Target, a PqqD family protein from unclassified Candidatus Rokubacteria (possibly one domain of it): MSKVATLKLRSRVRLERSADCRGGLLIDIPSAALCQCNGSAWELLGALKSGASVEQLIGLLTTGYAVPDATARHDVSTFIRQLRSIGVLNGAA

Starting design, a 64-residue minibinder: SSPGEQYAEMLRNVRLTLKRVGRTIARELKEAGLTDAEDEEAYREVLGRLLRMMEENLIVFNFP

The site spans a stretch of target strands, including R14, E16, L25, I27 and A32 to C37, along with nearby loops and a helical surface bearing A41, L44 and F79. The binder meets it with two helices, a short strand and a C-terminal tail. All structures and binding effects here are computed, and none is measured. Each candidate is built on the best design so far and compared with it, and swaps always refer to binder residues.

The first candidate pairs V60I in the strand with F63L in the tail, and computed binding stays about level. Valine and isoleucine both only graze target Q36. L63 gives up the ring's packing against target S40 and D75, but still reaches A41, L44 and F79 and adds a backbone hydrogen bond to S40. Neither swap is kept.

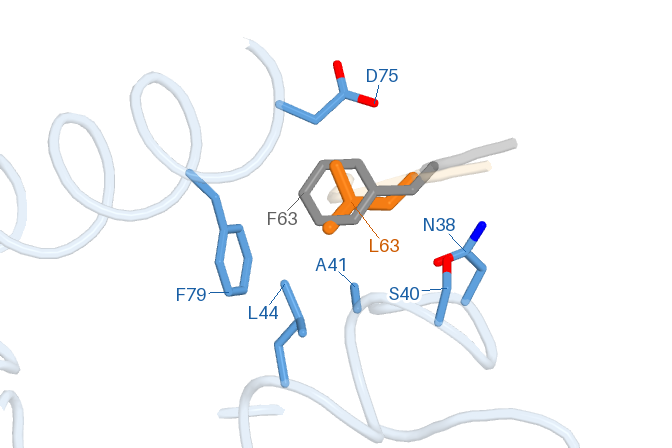
F63L beside target S40, A41, L44, D75 and F79, with the old side chain gray, the new one orange and target residues blue, as in all close-ups. Throughout, dashed lines are the polar contacts of just the one model drawn; a bond that most other predictions lack is treated as absent in the text.

With R15M in the first helix and M54E in the second, computed binding goes down sharply. The variant has no reliable pose, so its contacts are unknown. R15 has no lasting contact with the target, while M54 lies against target I29, A32 and A33. Either swap could be responsible, and both are dropped.

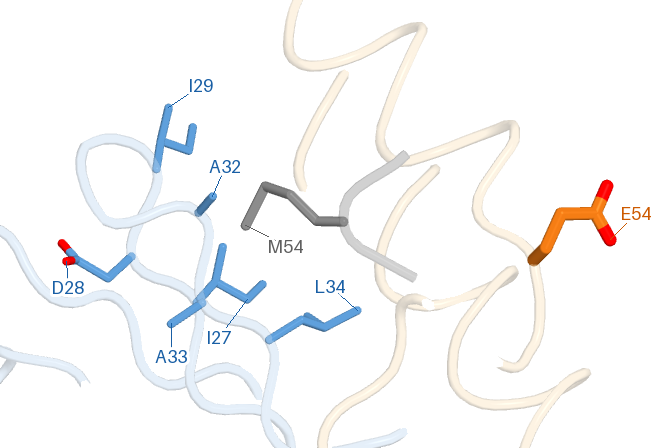
M54E near target I29, A32, A33 and L34, with the variant laid onto the earlier design's pose.

Combining L50G in the second helix with F61D in the strand sends computed binding far down, again with no trustworthy pose. L50 only brushes target I29, but glycine tends to weaken a helix. F61 covers target C35, C37, F79 and Q82, a largely nonpolar surface that a short, charged aspartate probably suits poorly. The two effects cannot be separated.

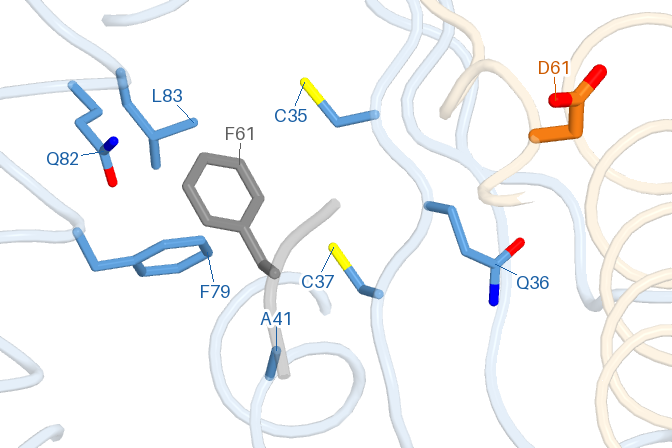
F61D near target C35, C37, F79 and Q82, with the variant laid onto the earlier design's pose.

F63L by itself leaves computed binding essentially unchanged. Leucine again sits against target A41, L44 and F79, with backbone hydrogen bonds to N38 and S40, which suggests that this pocket does not require an aromatic ring. The starting design remains the best so far.

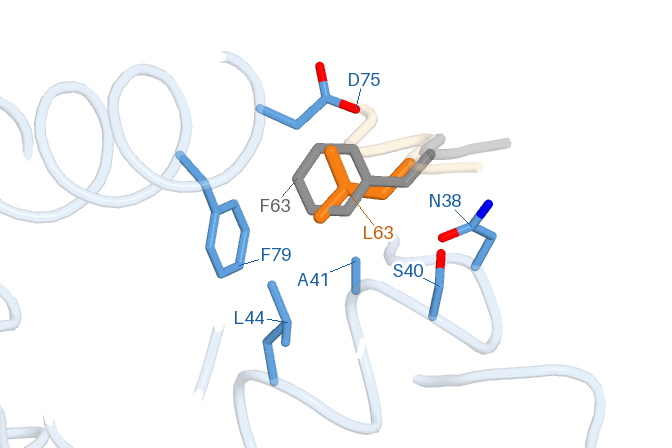
F63L among target N38, S40, A41, L44, D75 and F79.

When E9I and R20H go into the first helix together, computed binding goes down. Position 9 stays clear of the target with either residue. R20 forms a salt bridge with target E16 and a hydrogen bond to the backbone of target R17, whereas the shorter, mostly neutral histidine just skims E16. Those losses are the likelier cause, though E9I is not tested separately.

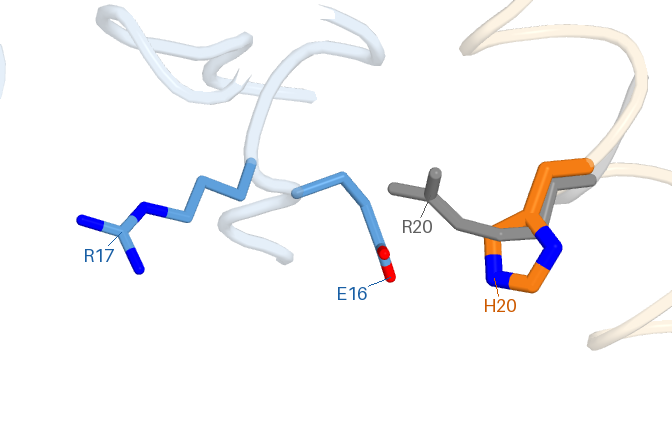
R20H next to target E16 and R17.

The next candidate carries M54H and F63Q, and computed binding goes up. H54 trades methionine's packing on target I29, A32 and A33 for a hydrogen bond to the A32 backbone and contact with L34, while binder V46 and L47 take up I29. Q63 keeps most of the ring's neighbors and adds a backbone hydrogen bond to target S40. The credit cannot be divided, and both swaps enter the best design so far.

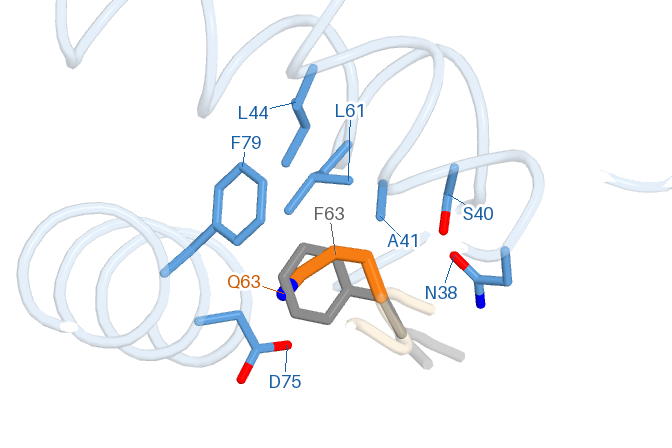
F63Q among target N38, S40, A41, L44, D75 and F79.

Q63L and P64Q change the end of the tail, and computed binding goes up again. Leucine presents a fully nonpolar side chain to target A41, L44 and F79, which may suit them better than an amide. Q64 retains proline's backbone hydrogen bond to target S40 but loses its packing on target L61 and V67. No new contact accounts for the gain. Both swaps are carried forward.

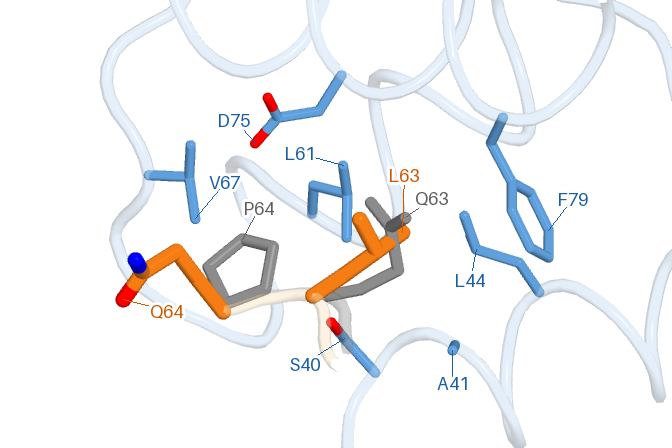
Q63L and P64Q near target S40, A41, L44, L61, V67 and F79.

T24R, in the first helix, brings computed binding down steeply. Threonine hardly reaches target R14, while arginine gains a salt bridge with target E16, so the local contacts do not explain the drop. One possibility is that a long, positive side chain crowds target R14 and binder R20. The swap is discarded.

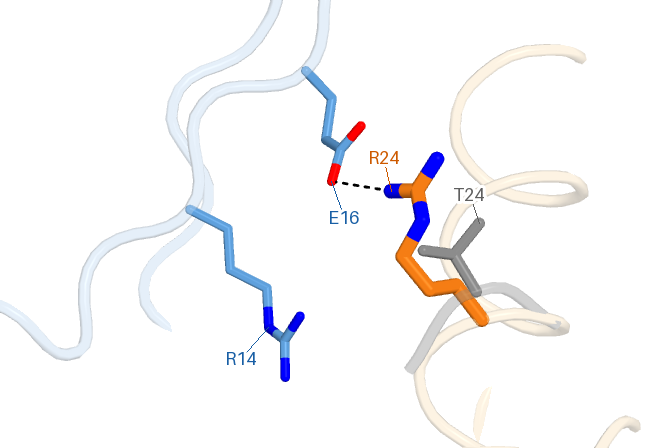
T24R beside target R14 and E16.

For V14I in the first helix with I59R in the strand, computed binding goes down heavily and no dependable pose emerges. V14 rests on target L25. I59 lies on target C35 and pairs its backbone with Q36. Isoleucine at 14 adds only a little bulk, so the more drastic change, a charged arginine on the paired strand, is the stronger suspect.

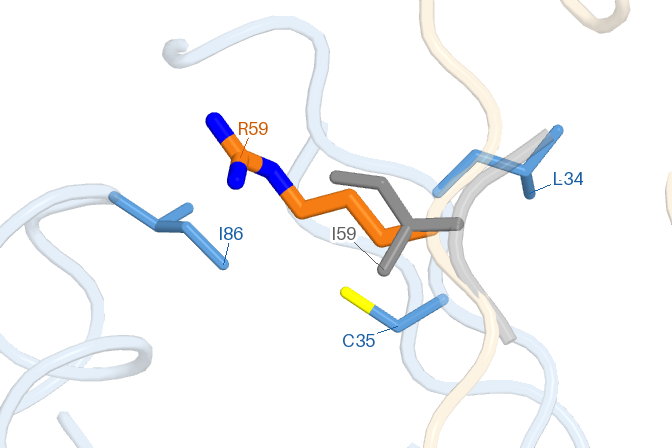
I59R near target L34, C35 and I86.

Computed binding goes down when T17I, in the first helix, is paired with V60I. T17 touches target S18 and L25 and hydrogen-bonds to the A19 backbone. Isoleucine has no hydroxyl to offer, and it leans on target E16 and L25 instead. Binder N13 also loses its hydrogen bond to target D20, and position 60 loosens against Q36. The loss of polar links to the target loop is a plausible cause.

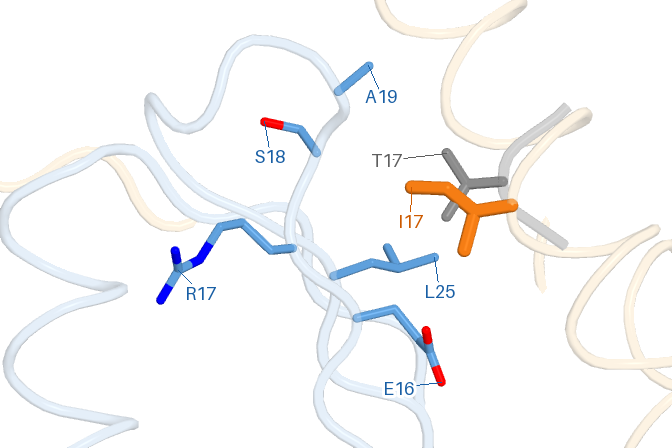
T17I beside target E16, S18, A19 and L25.

V14I together with T17I also takes computed binding down. I14 lies on target L25 just as valine does, while I17 again lacks the bond to target A19, and the bond from binder N13 to target D20 disappears. The repeated pattern points toward T17I without isolating it. V14I allows a pose here, which adds to the suspicion of I59R earlier.

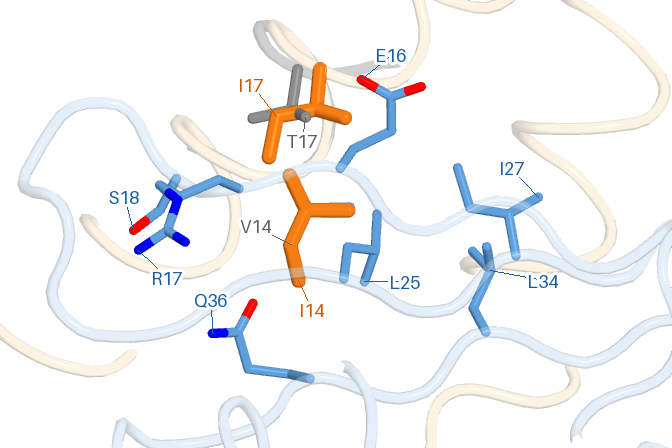
T17I and V14I near target E16, S18, L25 and Q36.

With Y7F in the first helix and V60I, computed binding goes down. Neither aromatic residue at 7 holds a contact with the target, and I60 is again looser than valine against target Q36. V60I makes no evident difference in the first candidate, so these contacts leave the decline largely unexplained.

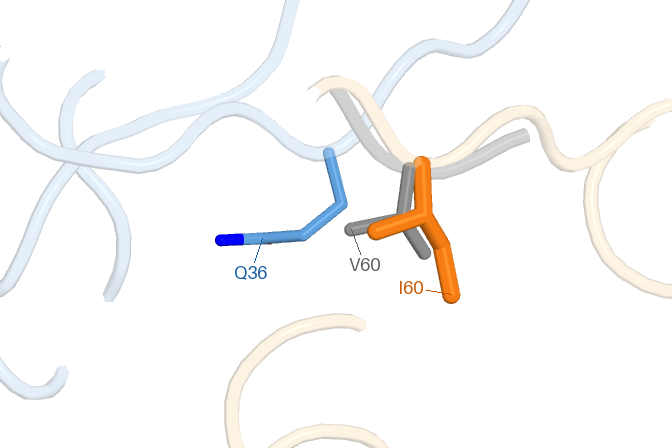
V60I beside target Q36.

On its own, H54E makes computed binding go up. Glutamate keeps the contact with target L34 but loses histidine's hydrogen bond to the A32 backbone. Elsewhere, binder V14 gains target Q36, and binder R49 and L50 settle on I29 as V46 leaves it, so a better-seated helix may be the reason. The swap joins the best design so far. It also suggests that R15M drives the earlier drop with M54E, although the surrounding sequence now differs.

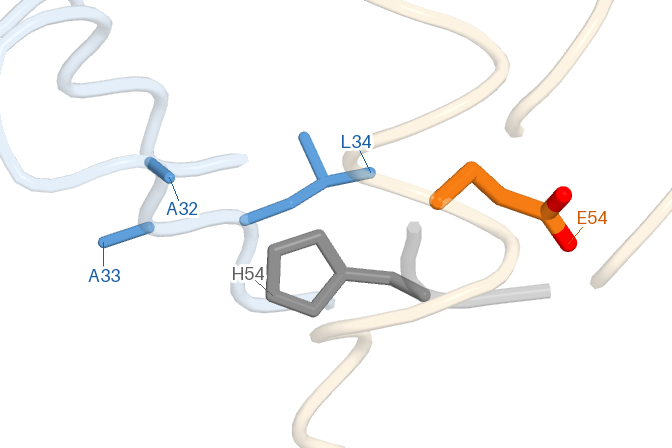
H54E next to target A32, A33 and L34.

M10Y, in the first helix, drives computed binding far down, and the pose becomes uncertain. Methionine lies against target Q36, and a broad, rigid ring may not fit where that flexible chain does. M10 stays.

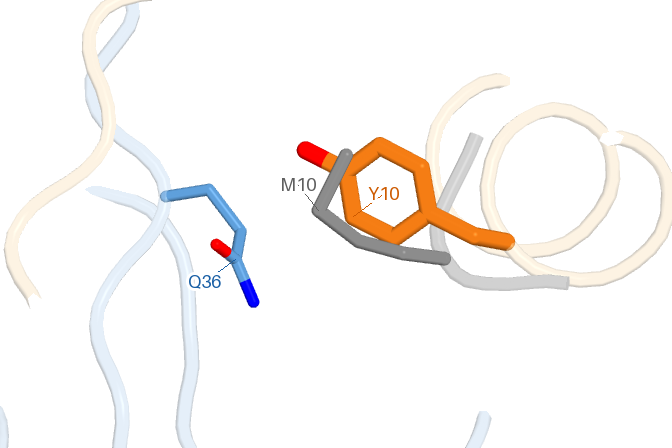
M10Y beside target Q36.

After E54I, computed binding goes down by a wide margin. Isoleucine makes only glancing contact with target L34, and the first helix loses links to target D20, L25 and Q36 while picking up others. Methionine, histidine and glutamate are all unbranched next to the backbone, so isoleucine's branching may disturb how the helices sit. E54 is retained.

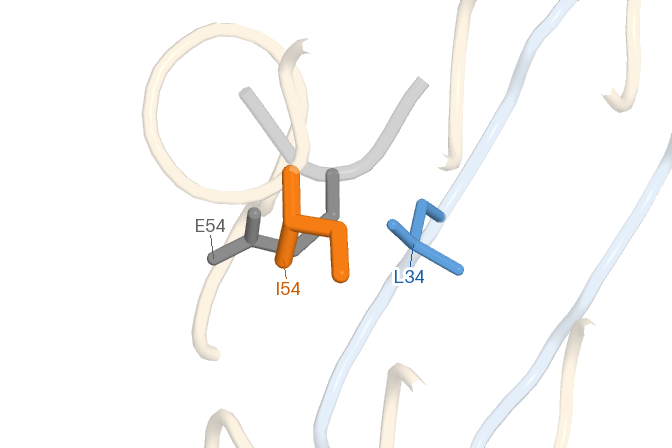
E54I next to target L34.

A candidate with T24S and L63F holds computed binding roughly steady. Serine is small like threonine and just brushes target R14. F63 spreads farther than leucine, reaching target S40, L61 and D75, but the backbone hydrogen bonds to N38 and S40 go, as does binder Q64's contact with V67. Gains and losses may cancel, and neither swap is adopted.

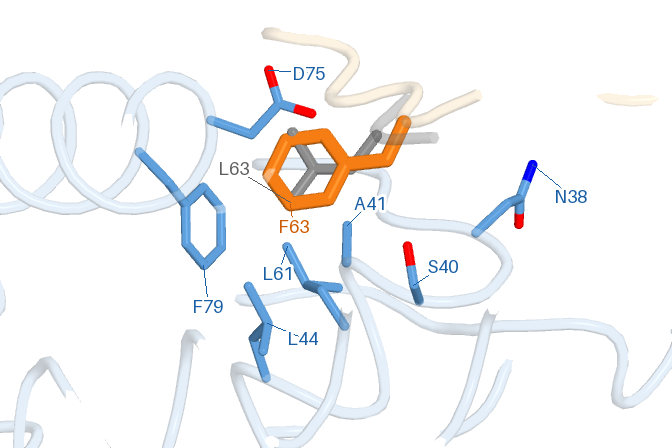
L63F among target S40, A41, L44, L61, D75 and F79.

T17V and E28Q, both in the first helix, pull computed binding down sharply and leave no credible pose. T17 rests on target L25 at this stage, and valine matches its shape but lacks the hydroxyl. Glutamine removes the charge behind E28's salt bridge with target R14. Either loss could matter.

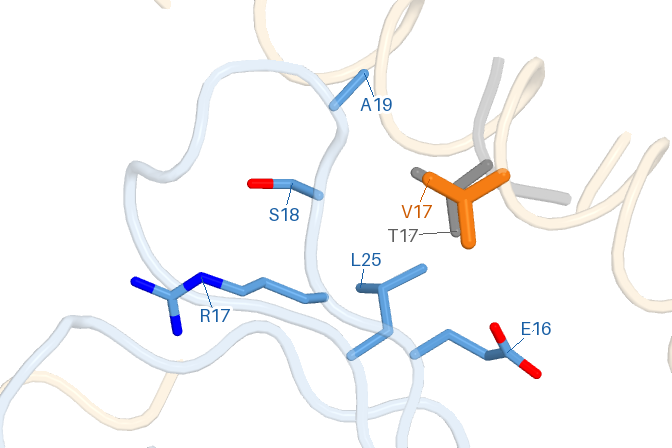
T17V near target E16, S18, A19 and L25.

With R49L in the second helix and F61K, computed binding barely moves. L49 has less contact with target I29 than arginine does. K61 gives up the ring's packing on target C35, C37, Q82, L83 and I86, yet keeps F79 and the backbone hydrogen bonds to Q36 and N38, and binder N62 gains a hydrogen bond to N38. Strand pairing may carry much of this position's contribution, and lysine's long stem can cover F79 as aspartate probably cannot. Neither swap is kept.

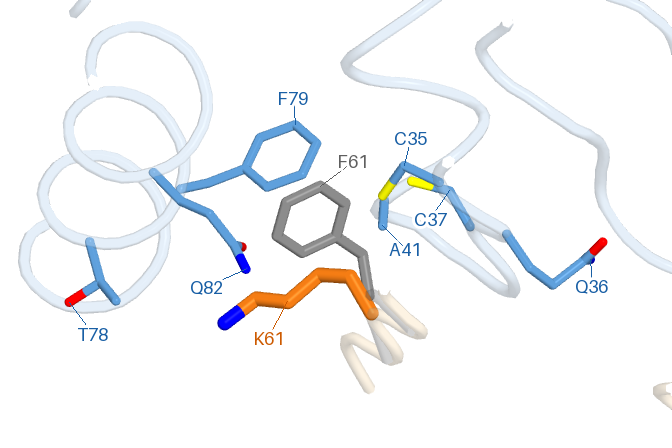
F61K near target C35, Q36, C37, F79 and Q82.

The best design overall differs from the start by M54E, F63L and P64Q. Its computed binding is far higher, and its interface is predicted with confidence.

Final design: SSPGEQYAEMLRNVRLTLKRVGRTIARELKEAGLTDAEDEEAYREVLGRLLRMEEENLIVFNLQ

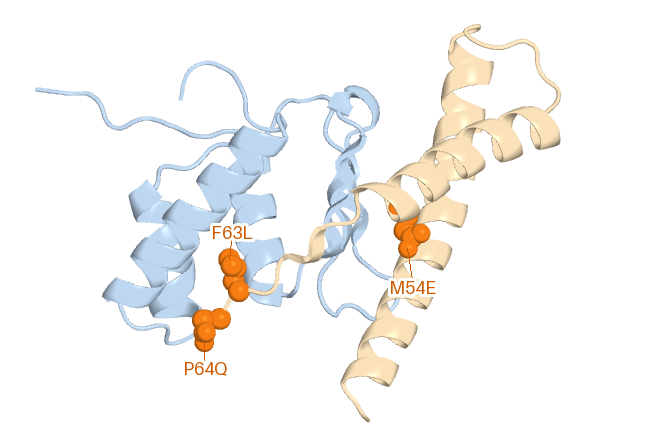
The whole final complex, with the target pale blue, the binder pale orange and side chains that differ from the start as orange spheres.

Against this target, the predictions favor a binder strand whose backbone at 59 and 61 pairs with target L34, Q36 and N38. Isoleucine serves at 59, and phenylalanine at 61, where lysine is tolerated alongside R49L. The pocket of target A41, L44 and F79 takes leucine or phenylalanine at 63, and the best tail ends in L63 and Q64.

Along the first helix, the favored pattern is flexible M10 against target Q36, nonpolar V14, L18 and V21 over target L25, L34 and I27, a hydroxyl-bearing T17 and a small residue at 24. R20 and E28 supply opposite charges to target E16 and R14. The second helix covers target I29 with R49, L50 and M53, and does best with glutamate at 54.

The predictions argue most clearly against tyrosine at 10, arginine at 24 and isoleucine at 54, each tested alone. Evidence from paired swaps also cautions against R15M, L50G, I59R and F61D, and against removing the hydroxyl at 17 or the charges at 20 and 28.